Scientist: The target is a HypC/HybG/HupF family hydrogenase formation chaperone from Pseudomonadota: MCVATPVQVVESQEVMSLCRGRNGDESVNMLLIGQQPVGTWVLSFLGWAREVIDEQRAKEIDLALDGLQQIMDGADAIDVAYHFPGLGQTAVEVGP

The starting minibinder is: GKKKKKYDKKKFKKIVSKIIKKFEKEDKKMFKEHKEELKEMDEIKEKSLKGELDKEEAEEAKKKLKELFEKNEEMQLRLIREIAREVKEAQQ

Here is the predicted structure of the unmutated complex.
């Protein structure tokens, strides 16, 4: 299953920037959003930067992905408020 | 710690496994339906690395990739939402 993951720019280049995230370093194509300065967080999908995100959002997504991984690894319980703070509250319903 | 291990672990894992398999099927279908776009994506990446992608090609590439990425975003949000719902219900 392919999911977008947060990565942080560590070497900024015009097209392919080196980024660092939960799965290590990867070369990310910046064509869709333009070149970003070092330290910028982006969502990477299939090696492409899909959008710029702030650090808080990156942490939230990584926490959700960590929670998902723990569940898939057979965890009996996880801290829902810790792993899904925004999604557990508002994302449970489609509307508000 | 609000609630402890009070949910049926076997039933919970079965439900989560069904959700994961559902999204894996959707993911596979999306990549199958967009096989040519994904191939073009690799070609566009290669051209951009060589500096051979002109402005018009770049804009066309952005347009073609936008639909795929929007579908992925919707699928990922639904996956996370469905999993979070099941976890919250199982642990209440």
């Amino acid at each position: 299953m392919c999911v977008a993951t947060p990565v942080q720019v560590v070497e900024s280049q015009e097209v392919m920037s080196l980024c660092r995230g939960r799965n290590g370093d990867e070369s990310v194509n910046m064509l869709l959003i333009g070149q970003q300065p070092v330290g910028t967080w982006v969502l990477s999908f299939l090696g492409w930067a899909r959008e710029v995100i702030d650090e808080q959002r990156a942490k939230e997504i990584d926490l959700a992905l960590d929670g998902l991984q723990q569940i898939m690894d057979g965890a009996d319980a996880i801290d829902v408020a810790y792993h899904f703070p925004g999604l557990g509250q508002t994302a449970v319903e489609v509307g508000p | 710690g609000k609630k402890k291990k009070k949910y049926d672990k076997k039933k919970f894992k079965k439900i989560v496994s069904k959700i994961i398999k559902k999204f894996e099927k959707e993911d596979k279908k999306m990549f199958k339906e967009h096989k040519e776009e994904l191939k073009e994506m690799d070609e566009i990446k290669e051209k951009s690395l060589k500096g051979e992608l002109d402005k018009e090609e770049a804009e066309e590439a952005k347009k073609k990739l936008k639909e795929l990425f929007e579908k992925n975003e919707e699928m990922q949000l639904r996956l996370i939402r469905e999993i979070a719902r099941e976890v919250k219900e199982a642990q209440q």

Colleague: Every structure and every verdict on binding here is predicted, not measured.

Scientist: The first round makes Q76F+V87W in the binder's second helix. Q76 touches target V3 and A4, hydrogen bonding to the A4 backbone, while V87 rests against target I71, I78 and V80. What happens?

Colleague: The modelled interaction hardly changes, so the starting design remains the template for further mutations. F76 trades the hydrogen bond for contact with target L65 and L68, keeping V3, while W87 retains only V80. Gains and losses may cancel.

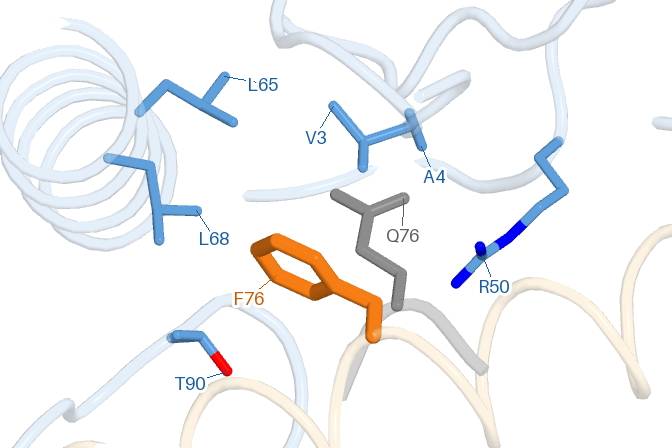
Binder Q76F near target V3, A4, L65 and L68, with the old side chain gray, the new one orange and target residues blue. In every panel, a dashed line is a polar contact in that particular model; some don't hold up in repeat predictions, and the text doesn't count them.

Scientist: What about F12M+L79E? Binder F12, in the first helix, touches target I71, and L79, in the second, touches target M1.

Colleague: They are expected to make little difference, and neither is kept. M12 still meets I71, plausibly because it is also hydrophobic. E79 has no lasting contact, suggesting that the leucine's packing is dispensable here.

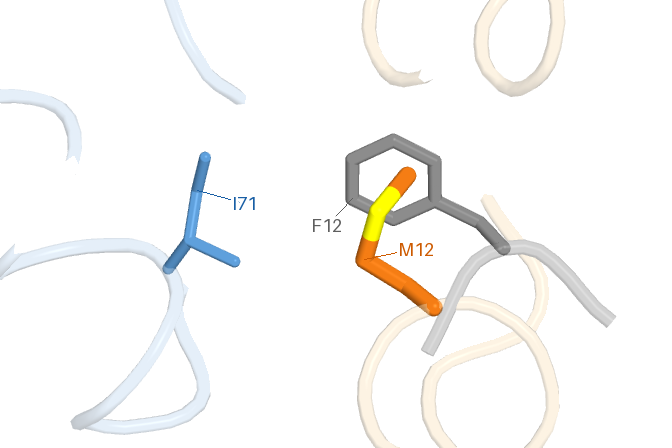
Binder F12M beside target I71.

Scientist: And E24D+K45Q in the first helix? E24 lies against target M1, while K45 only grazes target M16, N29 and W48.

Colleague: The prediction stays level, and the template stands. The shorter D24 scarcely reaches M1, while Q45 settles against M16 and hydrogen bonds to N29, perhaps an even exchange.

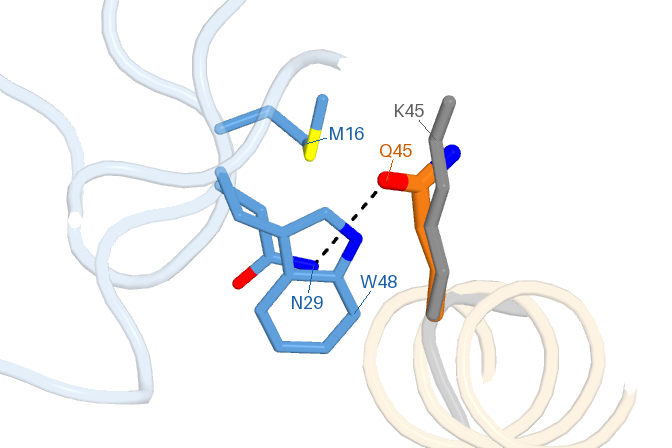
Binder K45Q with target M16, N29 and W48.

Scientist: Binder K9 forms a salt bridge with target D76. What does K9M do?

Colleague: It leaves the modelled interaction about as strong, and is not adopted. Methionine lies against target D76 and A77 without pairing charges, so the bridge appears replaceable.

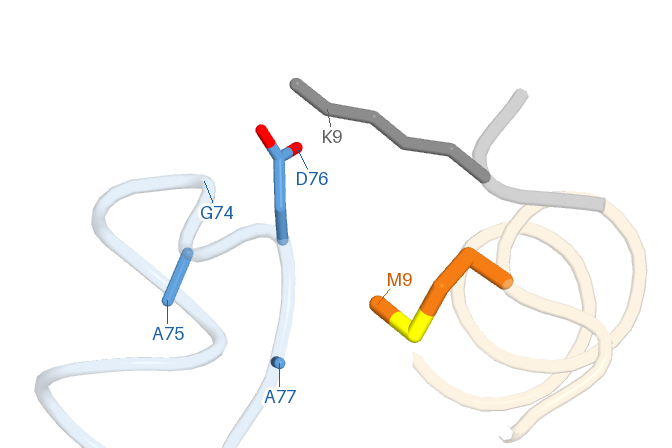
Binder K9M by the target loop from G74 to A77.

Scientist: Next is M41I, in the first helix, where methionine touches target L46 and W48.

Colleague: That is expected to hurt, so M41 stays. Isoleucine keeps W48 but loses L46, possibly because its branched side chain has less reach. The hydrogen bond from binder N72 to target R50 also disappears, so the cause may not be purely local.

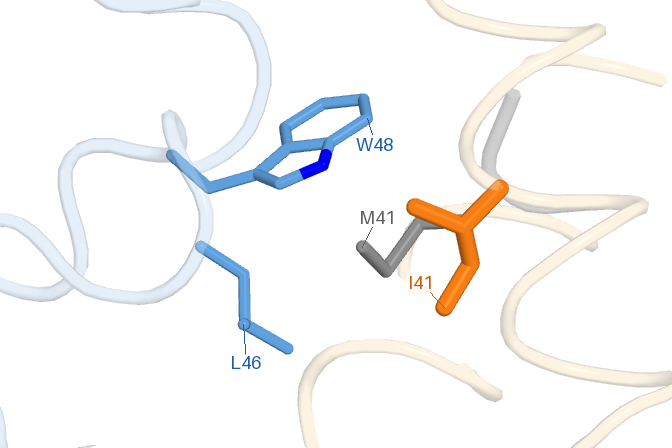
Binder M41I beside target L46 and W48.

Scientist: How does V16L fare? This first-helix valine contacts target I71.

Colleague: There is no appreciable predicted change, and valine stays. Leucine meets the same I71, so the extra carbon seems tolerated without adding anything useful.

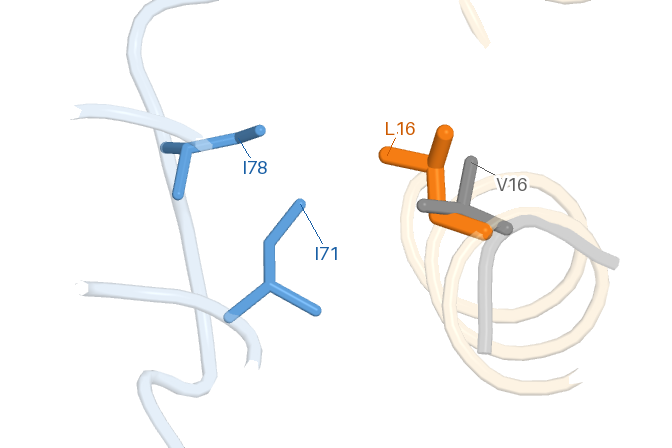
Binder V16L near target I71 and I78, with the old binder overlaid on the new pose.

Scientist: Then comes L65R+A84L in the second helix. Binder L65 sits against target W48, and A84 against target F84.

Colleague: The modelled interaction gets far weaker, and the pair is dropped. The binder can no longer be placed reliably, so its new contacts are unknown. A charge in a hydrophobic patch or crowding at a small residue's site could each be responsible.

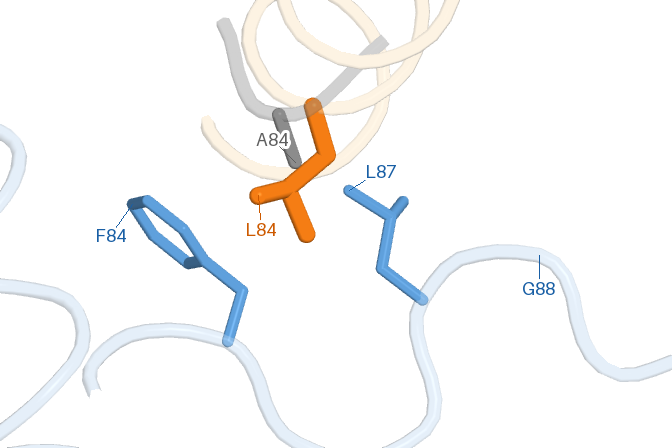
Binder A84L with target F84, L87 and G88.

Scientist: What of R85Y? That second-helix arginine has no consistent contact with the target.

Colleague: It is expected to help, and joins the template. Tyrosine makes no consistent contact either, and binder Y7 loses a hydrogen bond to the target's A77 backbone. The contacts do not explain this gain.

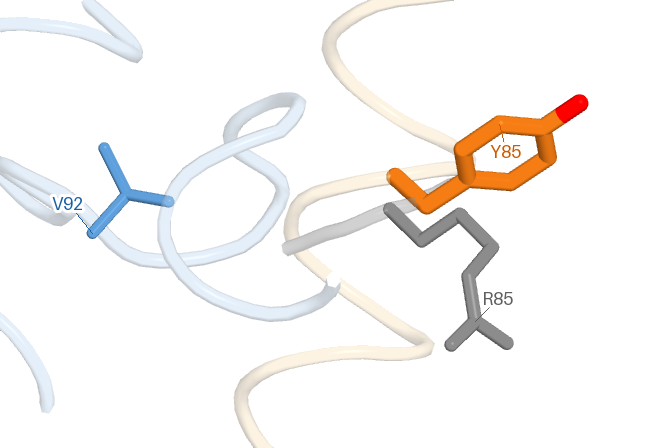
Binder R85Y with target V92.

Scientist: Now Y7H+D27M, in the first helix. Both old residues hydrogen bond to the target backbone, Y7 at D76 and D27 at C2.

Colleague: The modelled interaction gets stronger, and both are carried forward. H7 has no regular partner, while M27 nestles against target C2 and F45. Binder F23 also gains target V3, and I80 gains target L68, though some other contacts lapse. Methionine probably suits this nonpolar patch better than aspartate, but neither mutation can take sole credit.

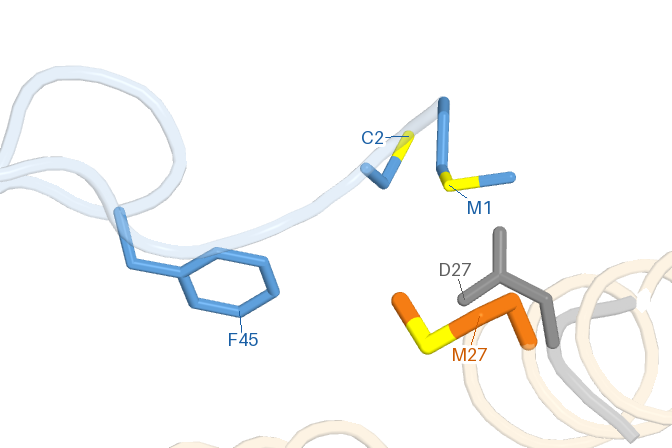
Binder D27M among target M1, C2 and F45.

Scientist: What follows from K9R+V87D? Binder K9 pairs with target D76, and V87 touches target I71, I78 and V80.

Colleague: The pair is expected to hurt badly and is discarded. R9 touches target A77 instead of bridging to D76, D87 keeps only V80, and binder F12 loses I71. Since K9M tolerates losing the bridge, I suspect the carboxylate placed among hydrophobic side chains.

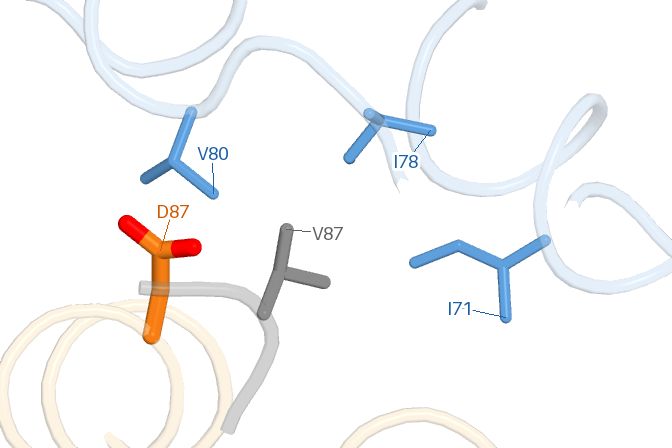
Binder V87D with target I71, I78 and V80.

Scientist: Binder L68, in the second helix, has no regular target partner. What about L68Y?

Colleague: The modelled interaction weakens, so leucine stays. Tyrosine does reach target F45 and L46, which leaves the loss unexplained by contacts. Its bulk might disturb packing between the binder's own helices.

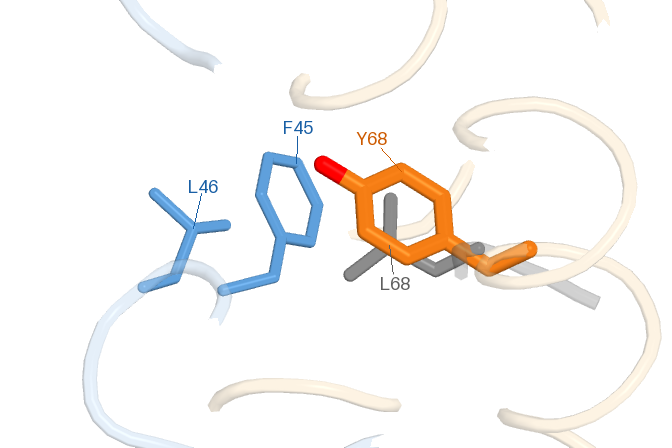
Binder L68Y beside target F45 and L46.

Scientist: And I44L+F69Y? Binder I44 brushes target L31 and W48, while F69, on the other helix, sits among target L32, F45, W48 and R50.

Colleague: Together they are expected to hurt, and the template is unchanged. L44 makes no lasting contact. Y69 hydrogen bonds to the F45 backbone and still touches F45 and R50, but loses L32 and W48. Satisfying the hydroxyl may pull the ring from its hydrophobic seat, although I44L could contribute.

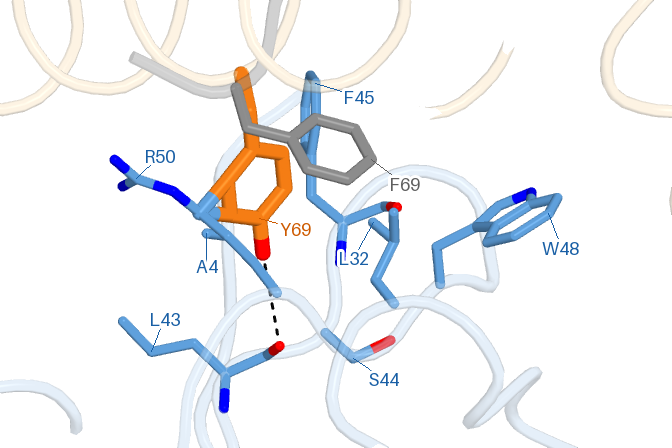
Binder F69Y among target L32, F45, W48 and R50.

Scientist: The next round is S17G+L65H. Binder S17, in the first helix, has no steady partner, and binder L65 touches target W48.

Colleague: A much weaker modelled interaction rules the pair out. Neither new residue holds a target contact. Both rounds that make position 65 polar go badly, suggesting that W48 favors a hydrophobic neighbor, but each includes another mutation, and glycine can destabilize a helix.

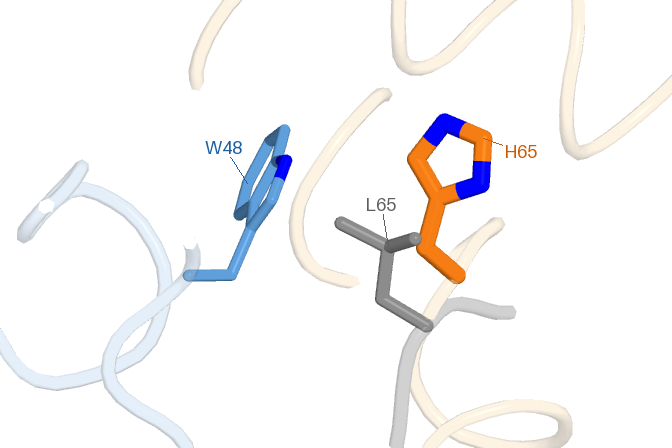
Binder L65H with target W48.

Scientist: What about F23Y+Q76L? Binder F23 touches target M1 and V3, while Q76 touches V3 and A4 and bonds to the A4 backbone.

Colleague: They are expected to hurt greatly, so neither is kept. Y23 retains its packing and adds a hydrogen bond to the target's C2 backbone, but L76 holds only V3. Losing A4 may matter here because leucine lacks the compensating contacts that F76 makes in the first round.

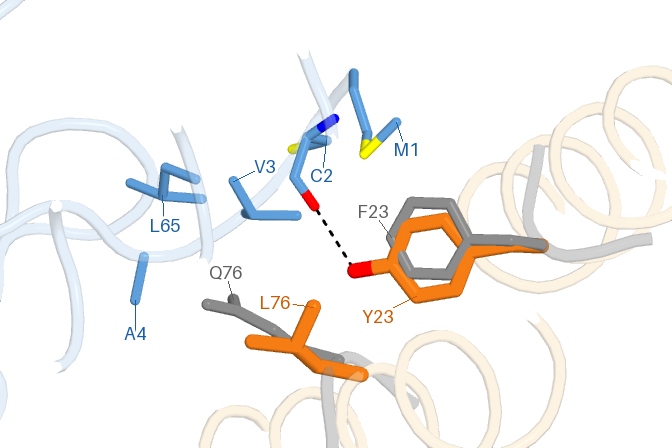
Binder F23Y+Q76L near target M1, C2, V3 and A4.

Scientist: And F23Y+M41I? Binder F23 again starts on target M1 and V3, and in this template M41 touches only target W48.

Colleague: The modelled interaction holds steady, and the template does too. Y23 again bonds to the C2 backbone, and I41 keeps W48. Isoleucine may cost less now that there is no target L46 contact to lose, or tyrosine may offset it. This also points toward Q76L as the previous round's problem.

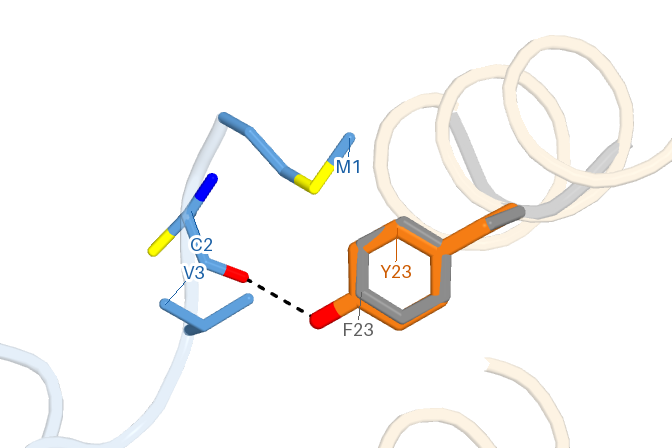
Binder F23Y beside target M1, C2 and V3.

Scientist: What happens with V16F+F23L, both in the first helix? Binder V16 lies against target I71, and F23 against target M1 and V3.

Colleague: The modelled interaction gets far weaker, and the template keeps both old residues. The binder's placement becomes too uncertain to read new contacts from. Position 16 accepts leucine but may lack room for a ring, or position 23, which tolerates tyrosine alongside M41I, may need its aromatic side chain. The pair does not separate these possibilities.

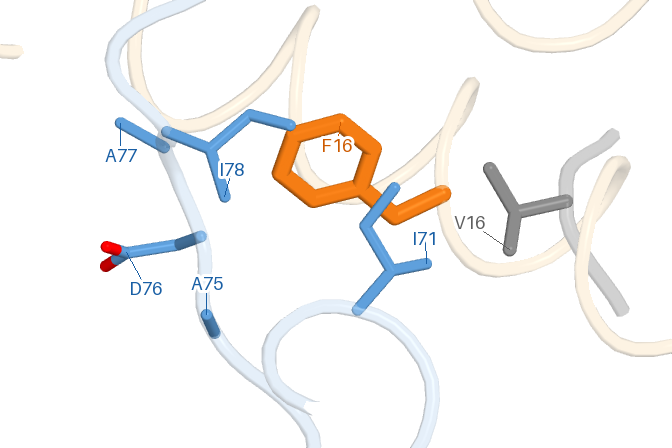
Binder V16F with target I71, A75, D76, A77 and I78.

Scientist: How about K45E+N72S? Binder K45 now rests on target M16, while N72 touches target F45 and hydrogen bonds to R50.

Colleague: The modelled interaction strengthens, and both enter the template. E45 keeps M16 and hydrogen bonds to target N29, S72 keeps F45 without the R50 bond, and binder K66 gains target L32. The N29 bond may contribute, but Q45 makes one too in a neutral round, so the charge change or the smaller serine could also matter.

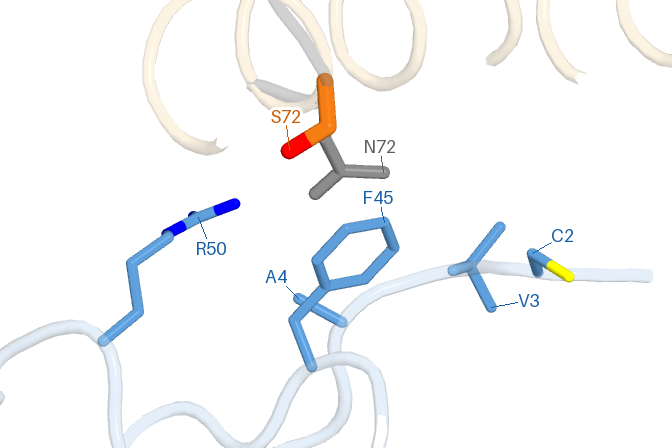
Binder N72S near target C2, F45 and R50.

Scientist: What does L68Y do on this template, where binder L68 still lacks a consistent target contact?

Colleague: Again it is expected to hurt, and is left out. Tyrosine reaches target F45 and L46, while binder M27 loses target C2. The ring may compete for space around F45, though the earlier L68Y round suffers without that lost contact.

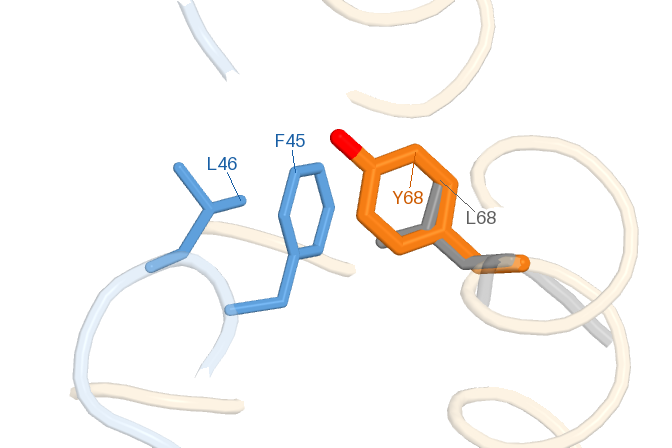
Binder L68Y with target F45 and L46.

Scientist: And V87D alone, replacing the binder valine that meets target I71, I78 and V80?

Colleague: The modelled interaction becomes far weaker, so valine remains. Aspartate keeps only V80. The damage therefore needs no help from K9R, and probably reflects lost packing and the cost of pulling a charge away from water.

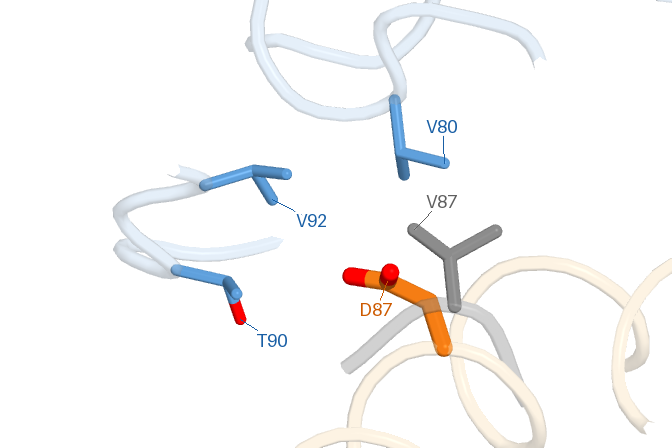
Binder V87D near target V80, T90 and V92, with the old binder overlaid on the new pose.

Scientist: Which design comes out best overall?

Colleague: The one carrying Y7H+D27M+K45E+N72S+R85Y, whose interface is confidently predicted and whose modelled interaction is far stronger than at the start: GKKKKKHDKKKFKKIVSKIIKKFEKEMKKMFKEHKEELKEMDEIEEKSLKGELDKEEAEEAKKKLKELFEKSEEMQLRLIREIAYEVKEAQQ

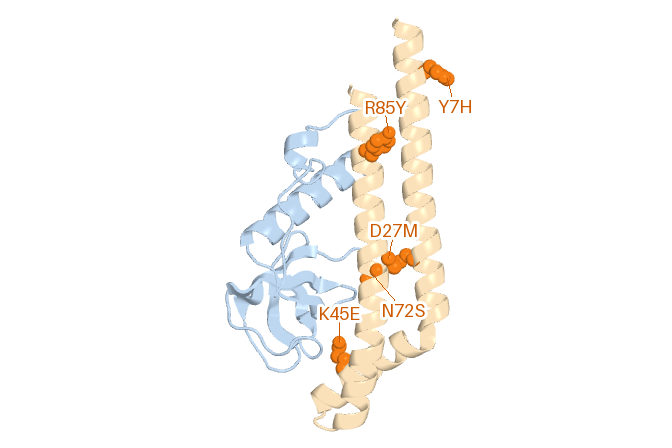
The final complex, with the target pale blue, the binder pale orange and side chains that differ from the start as orange spheres.

Scientist: So what does this target want from a binder?

Colleague: The predictions favor hydrophobic packing from both helices. The clearest case is binder V87 against target I71, I78 and V80. Paired mutations also support binder F69 and L65 around target W48, and M27 against target C2 and F45. An aromatic ring at binder 23 and compact residues at 16 and 84 look prudent. Among polar residues, the favored design has Q76 bonding to the target's A4 backbone, E45 bonding to target N29, and a small S72 by target F45. Binder Y85 is expected to help for reasons the contacts leave open.

The predictions argue against aspartate at binder 87 and tyrosine at 68 and, less directly, against polar residues at 65, tyrosine at 69 and leucine at 76. They favor preserving the hydrophobic fit over simply adding contacts.